Biochemist: The target is a bacterial FeS cluster biogenesis domain-containing protein.

Target sequence: MDIQIKSSRSVLATDSAVKKLVELKAEESNEDSFLRMGVKPGGCSGLSYEMFFDTERLQNDVFESYDGVDIGIDSQSLEHIKGSTLDYKEGLMETGFSIDNPNATRTCGCGDSFS

Starting minibinder: SNYFTFKLAPNHYIIMFRRELERLGRRLIEEARRGNKREVLRFARRMFNGAKSEEGRRFMRRVIRRVEAIQ

The two are predicted to dock like this:
């Protein structure tokens, strides 16, 4: 059998992403807050990412725990996001989260969505 | 919630709380004053075009206007 041991995590977050999320979470007033990652219908051809801090944990959510922050994914979004890596880059004009999503096989002509 | 999202590319997002966005705006203006006006405008316009909220878009428009006014 040629199956390597894989992380059981639905999404991977690099150390830099986790550190940044912990910093962002510190500005939330609720210790129960977590980063929700999901997709919603958007654009002419498919789905648009969303990420926000949330406090409501739903029964079918999948959670990944890191030191200081959780990432939660709703059940409808999971098939679209599973296997993605969340990274964070620094630099004044390079700042931000990047998402490497192996499920994203095309984008629409507008550049705002994937499928 | 008081955070803002900007889509710069299909796989590149900026997500910031208001305090961080305000700091970014000040740093962009300072960078433009140091002579990097063209690159700052290009970046700020990408953020403006990718803003996921009207408030975020309006903030970046104000940053762009201030950078454009630099001598």
């Amino acid at each position: 059998m040629d199956i390597q041991i894989k992380s059981s995590r639905s999404v991977l977050a690099t150390d830099s992403a986790v550190k940044k999320l912990v910093e962002l979470k510190a500005e939330e007033s609720n210790e129960d807050s977590f980063l929700r990652m999901g997709v919603k219908p958007g654009g002419c051809s498919g789905l648009s990412y969303e990420m926000f801090f949330d406090t409501e944990r739903l029964q079918n959510d999948v959670f990944e725990s890191y030191d200081g922050v959780d990432i939660g994914i709703d059940s409808q979004s999971l098939e679209h996001i599973k296997g993605s890596t969340l990274d964070y880059k620094e630099g004044l004009m390079e700042t931000g989260f990047s998402i490497d999503n192996p499920n994203a096989t095309r984008t629409c002509g507008c550049g705002d969505s994937f499928s | 919630s008081n955070y803002f999202t900007f889509k710069l590319a299909p796989n590149h997002y900026i997500i910031m709380f208001r305090r961080e966005l305000e700091r970014l705006g000040r740093r962009l203006i300072e960078e433009a004053r140091r002579g990097n006006k063209r690159e700052v405008l290009r970046f700020a316009r990408r953020m403006f075009n990718g803003a996921k909220s009207e408030e975020g878009r309006r903030f970046m428009r104000r940053v762009i206007r201030r950078v454009e006014a630099i001598q």

Structural biologist: Every structure is predicted, and every outcome comes from comparing computed interfaces, not from measurement.

Biochemist: After replacing binder Tyr3 with Phe, does it bind the target more or less avidly?

Structural biologist: Less avidly, the prediction says. This loop tyrosine only grazes target Phe52 and Phe53. Phenylalanine settles against target Leu35, Met51 and Phe52, but the binder shifts, losing hydrogen bonds to the target backbone at Thr95 and Ile99. The starting design remains the incumbent.

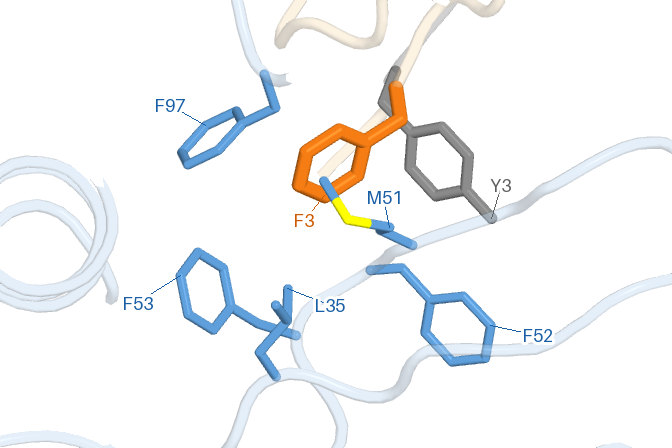
Tyr3 to Phe, with the old binder overlaid on the new pose, the old side chain gray, the new orange, and target residues including Leu35, Met51 and Phe52 blue. Dashes in these pictures mark polar contacts in a single prediction; the discussion ignores those that don't recur across predictions.

Biochemist: Which direction does binding move with Leu28 to Ala?

Structural biologist: Downward, as modelled. Leucine in the binder's first helix rests against target Leu92 and Met93. Alanine keeps no steady contact, presumably being too short to reach that hydrophobic pair.

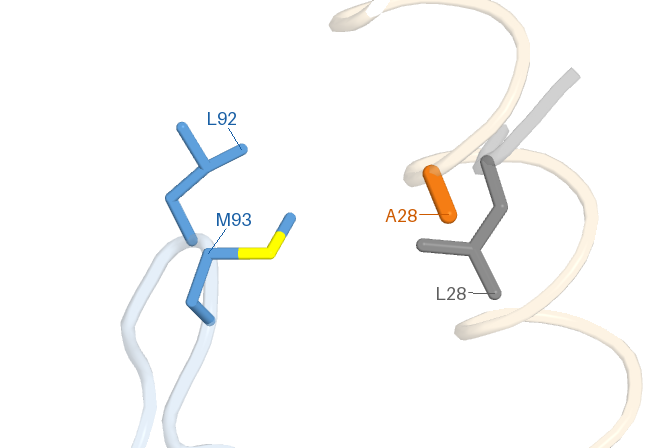
Leu28 to Ala, beside target Leu92 and Met93.

Biochemist: Would Arg27 to Glu tighten or loosen the grip?

Structural biologist: Neither, by prediction, so arginine stays. This first-helix position mostly lets go of target Leu92, while binder Asn11 adds a hydrogen bond to the backbone of target Ile99. The sign of the charge seems unimportant.

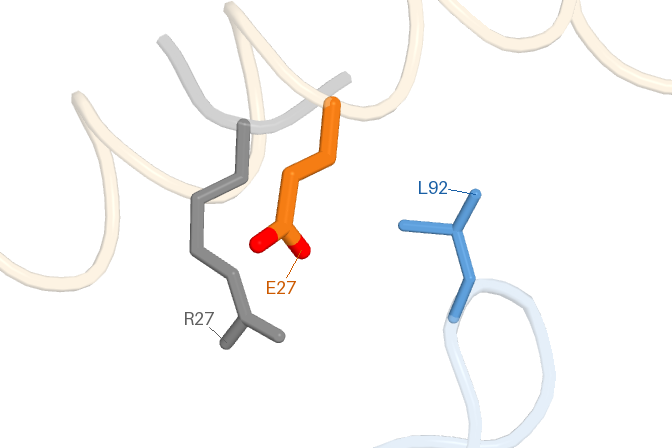
Arg27 to Glu, beside target Leu92.

Biochemist: Is binding gained or reduced with Arg27 to Ile?

Structural biologist: Predicted binding is reduced. Isoleucine, like arginine, lies against target Leu92, but the binder moves. Lost hydrogen bonds to target Thr95 and Ile99 may outweigh fresh packing against target Thr95 and Gly96.

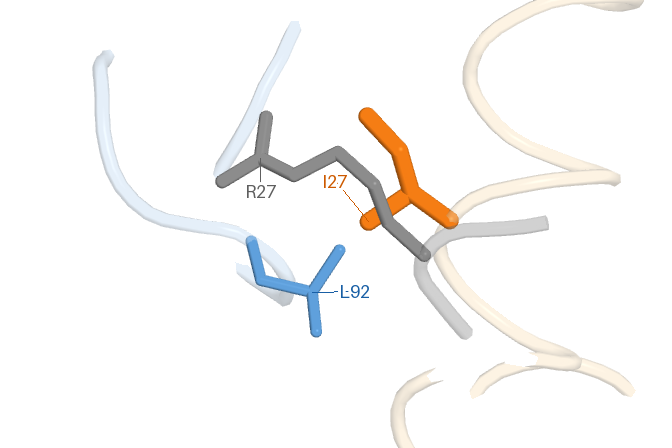
Arg27 to Ile, beside target Leu92.

Biochemist: Briefly, how does Ile14 to Tyr change binding?

Structural biologist: It severely erodes predicted binding. Isoleucine on the binder's second strand contacts target Thr95; tyrosine also reaches target Glu94 and Ser98. Accommodating the ring probably drives the accompanying shift, in which binder Asn11 and His12 lose hydrogen bonds to the target backbone.

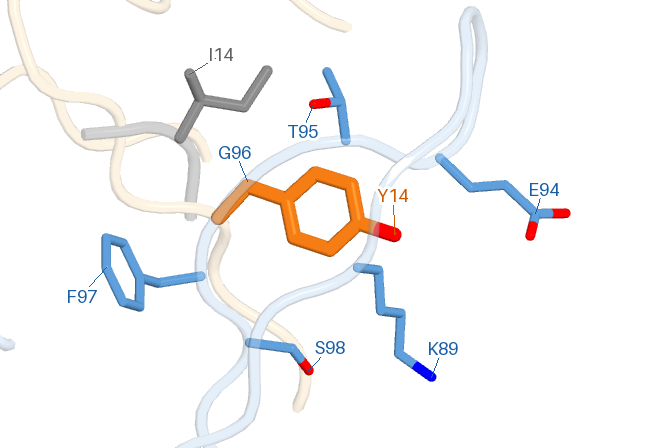
Ile14 to Tyr, near target Glu94, Thr95 and Ser98.

Biochemist: After Tyr3 to Leu, is binding more or less avid?

Structural biologist: More avid, as computed, making this the incumbent. Where tyrosine skims the surface, leucine nestles against target Glu28 and Phe53. Since phenylalanine fares poorly, the benefit probably comes from a smaller aliphatic shape that fits without displacing the binder.

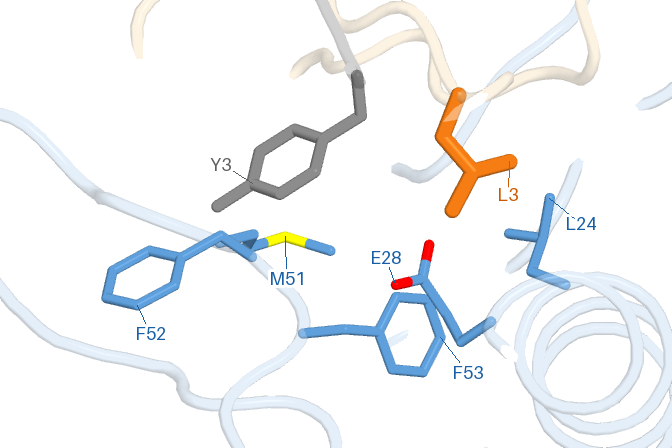
Tyr3 to Leu, near target Glu28, Phe52 and Phe53.

Biochemist: With Leu3 in place, which way does Arg27 to Ile move binding?

Structural biologist: Downward again in the prediction. Contact with target Leu92 persists, but binder Leu28 and Val40 lose target Met93, and binder Phe17 loses target Glu23. A beta-branched residue may sit awkwardly in this helix.

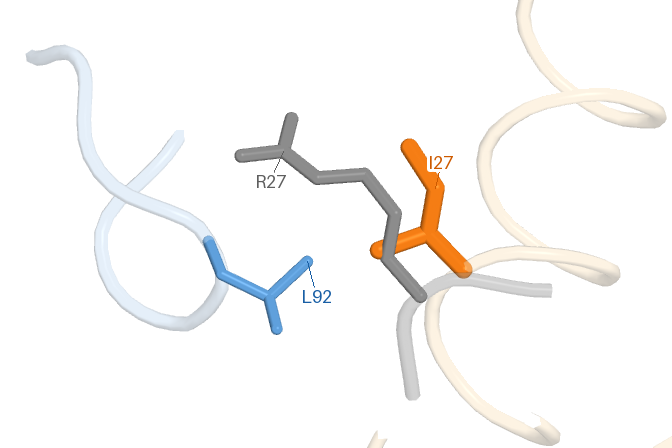
Arg27 to Ile, with target Leu92.

Biochemist: Would Tyr13 to Leu tighten or loosen the hold?

Structural biologist: Neither is expected, so tyrosine stays. On the second strand, it contacts target Tyr49, Met51 and Ile99 and hydrogen-bonds to the Tyr49 backbone. Leucine retains only the backbone pairing with target Phe97, suggesting that the ring's contacts are dispensable.

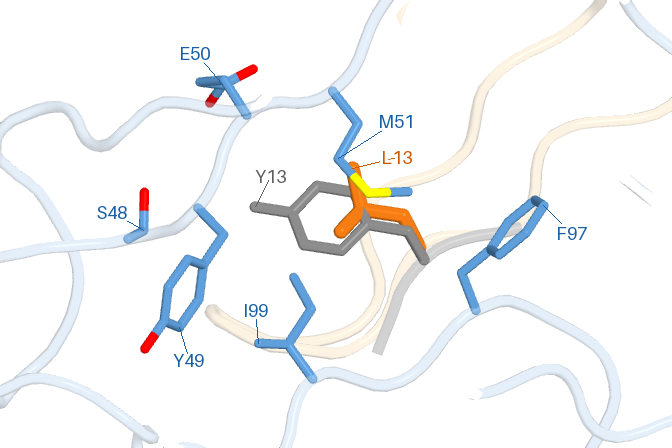
Tyr13 to Leu, near target Tyr49, Met51, Phe97 and Ile99.

Biochemist: Does Met16 to Leu gain or lose binding?

Structural biologist: It loses a great deal, by prediction. This second-strand methionine merely brushes target Leu24 and Thr95, and leucine brushes target Tyr88, which hardly explains the drop. The damage may be indirect: binder Lys7 loses its hydrogen bond to target Ser48, and binder Leu28 and Val40 leave target Met93.

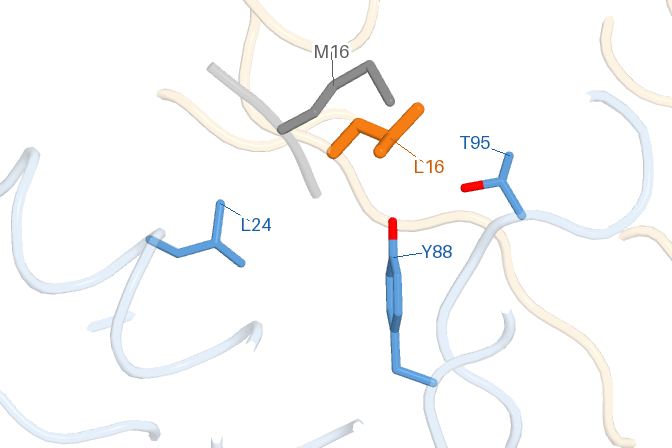
Met16 to Leu, near target Leu24, Tyr88 and Thr95.

Biochemist: What does Leu28 to Met do?

Structural biologist: It sharply weakens modelled binding. Methionine keeps target Leu92 but loses Met93, as does binder Val40. Taken with the alanine trial, this suggests that leucine's shape matters beyond its hydrophobicity.

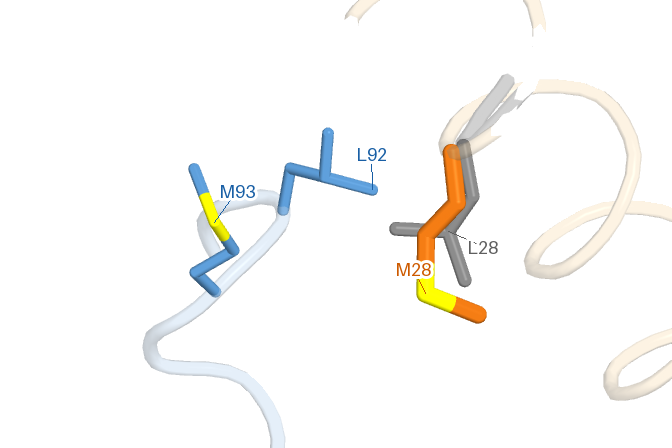
Leu28 to Met, beside target Leu92 and Met93.

Biochemist: After Tyr13 to Ile, does the design bind more or less avidly?

Structural biologist: More avidly in the prediction, so Ile13 joins Leu3 in the incumbent. Isoleucine gives up tyrosine's side-chain hydrogen bond and its contact with target Ile99, while still pairing with target Phe97. Unlike leucine, it stays against target Tyr49 and Met51, and its beta branching probably suits the strand. Binder Lys7 also gains a salt bridge to target Glu50.

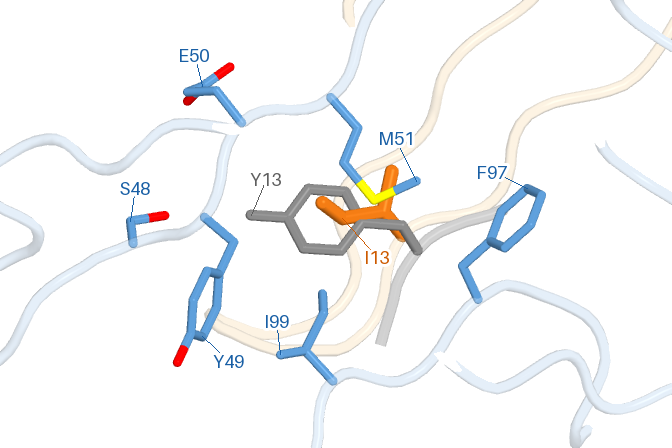
Tyr13 to Ile, near target Tyr49, Glu50, Met51 and Phe97.

Biochemist: Where does binding go with Arg27 to Trp?

Structural biologist: Steeply downward, as computed. Both side chains lean on target Leu92. Binder Ser1 loses its hydrogen bond to target Glu28, although binder Glu20 also escapes the like charge of target Glu23. These changes don't account for so large a fall.

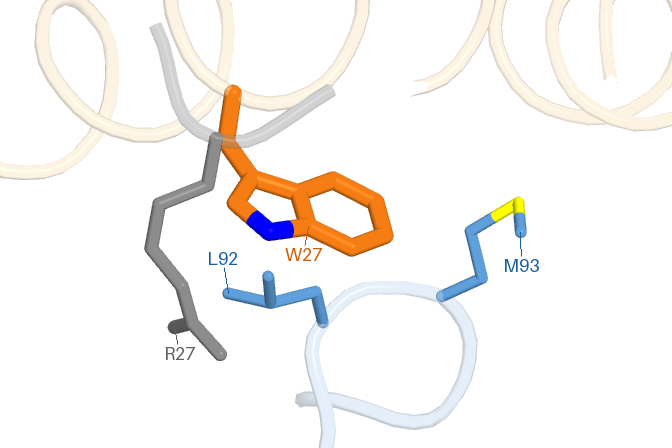
Arg27 to Trp, beside target Leu92 and Met93.

Biochemist: Would Ile14 to Met tighten or loosen the grip?

Structural biologist: Loosen it, the model suggests. Either residue contacts target Thr95, but binder Ser1 and Leu3 now lose target Glu28. Methionine, like tyrosine, lacks the beta branch that may steady this strand.

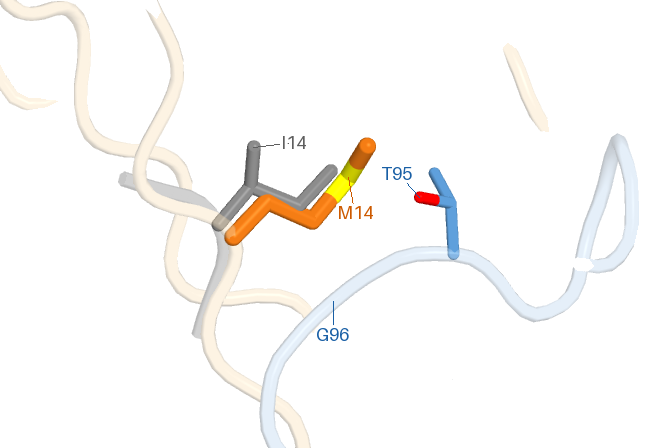
Ile14 to Met, beside target Thr95 and Gly96.

Biochemist: On this incumbent, is binding gained or reduced with Arg27 to Glu?

Structural biologist: Neither; predicted binding is about level, and arginine remains. Glutamate again only skims target Leu92, while binder Phe17 regains target Glu23. Given isoleucine and tryptophan, a charged side chain may matter more here than contact with that leucine.

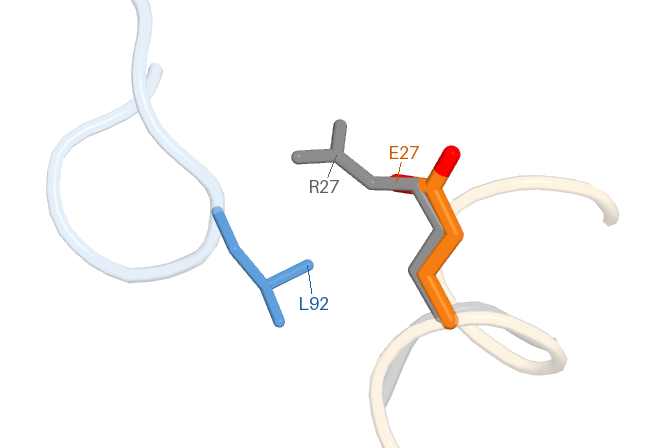
Arg27 to Glu, with target Leu92.

Biochemist: Tell me briefly how Leu24 to Phe in the binder changes binding.

Structural biologist: It boosts predicted binding and is carried into the incumbent. From the first helix, leucine scarcely reaches target Leu92 and Thr95. The larger ring presses against both, plausibly filling a gap. Elsewhere, binder Asn2 gains a hydrogen bond to target Glu28, though binder Leu28 loses target Met93.

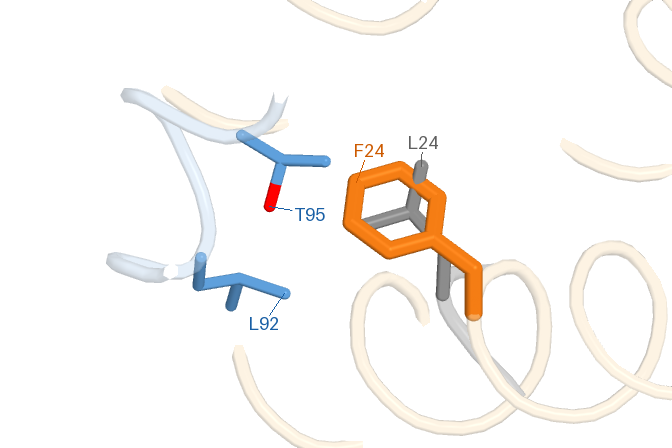
Leu24 to Phe, beside target Leu92 and Thr95.

Biochemist: Is binding more or less avid after His12 to Leu?

Structural biologist: Apparently neither; the prediction hardly changes, so histidine stays. This second-strand residue trades a hydrogen bond to the backbone of target Thr95 and contact with Gly96 for packing against target Ser98. Binder Val40 also regains target Met93, so gains and losses may cancel.

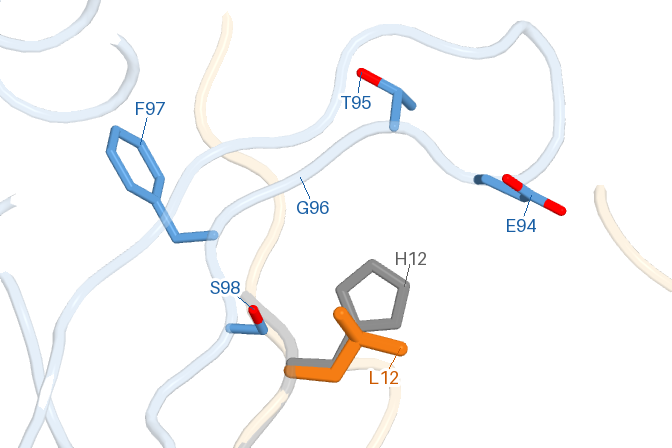
His12 to Leu, near target Thr95, Gly96 and Ser98.

Biochemist: Which direction does Phe24 to Met take binding?

Structural biologist: Downward, as modelled. Methionine only grazes target Leu92 and Thr95, much as leucine does, and binder Ser1 and Asn2 lose their hydrogen bonds to the target. Renewed contacts with target Met93 apparently cannot make up for the ring.

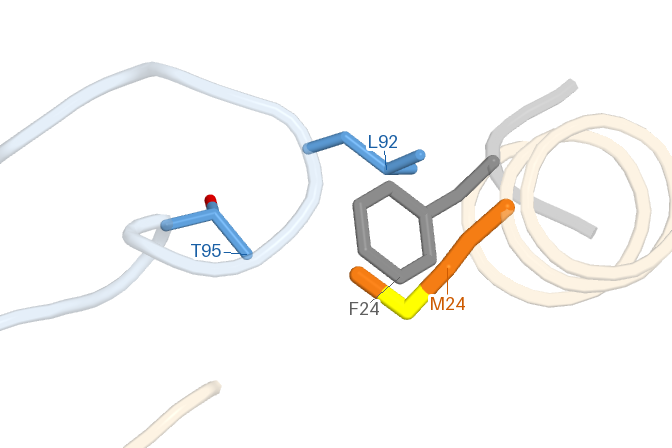
Phe24 to Met, beside target Leu92 and Thr95.

Biochemist: Would Asn36 to Tyr tighten or loosen the hold?

Structural biologist: Likely neither, by prediction, so the incumbent stands. This loop asparagine has only glancing contact with target Met93, and tyrosine finds no stable partner, suggesting a peripheral position.

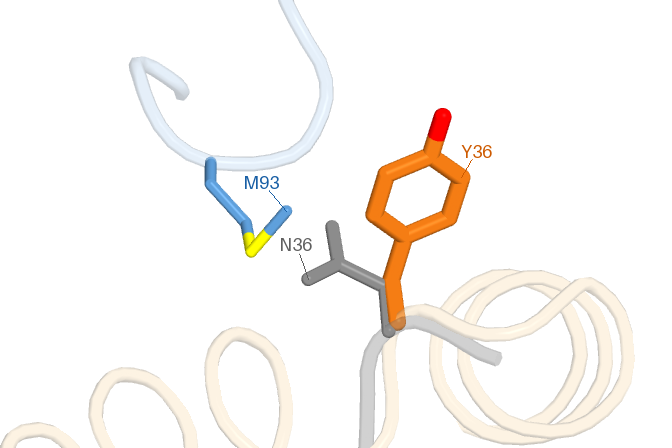
Asn36 to Tyr, near target Met93.

Biochemist: Which design is best overall?

Structural biologist: The one carrying the replacements Tyr3 to Leu, Tyr13 to Ile and Leu24 to Phe, which is predicted to bind far better than the start.

Its sequence: SNLFTFKLAPNHIIIMFRRELERFGRRLIEEARRGNKREVLRFARRMFNGAKSEEGRRFMRRVIRRVEAIQ

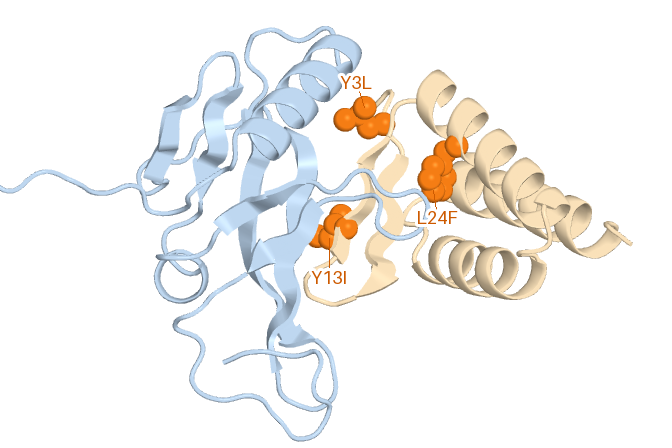
The final complex, with the target pale blue, the binder pale orange and the changed side chains as orange spheres.

Biochemist: What does this target want from a binder?

Structural biologist: The predictions favor a binder strand whose backbone, at positions 11 and 13, pairs with target Ile99 and Phe97. They prefer isoleucine at 13, against target Tyr49 and Met51, and at 14, against target Thr95. They also favor a compact leucine at 3 beside target Phe53, and an aromatic ring at 24 with leucine at 28 over target Leu92. In the modelled complex, binder Phe43 covers target Met93, while binder Lys7 and Glu20 form salt bridges with target Glu50 and Lys20, respectively.

Position 27 accepts either charge, and positions 12 and 36 tolerate the replacements tried. The predictions argue against aromatics at 3, tyrosine or methionine at 14, leucine in place of Met16, methionine at 24, bulky hydrophobics at 27, and alanine or methionine at 28. Extra contacts seem a poor bargain when the binder shifts and loses its hydrogen bonds to the target backbone.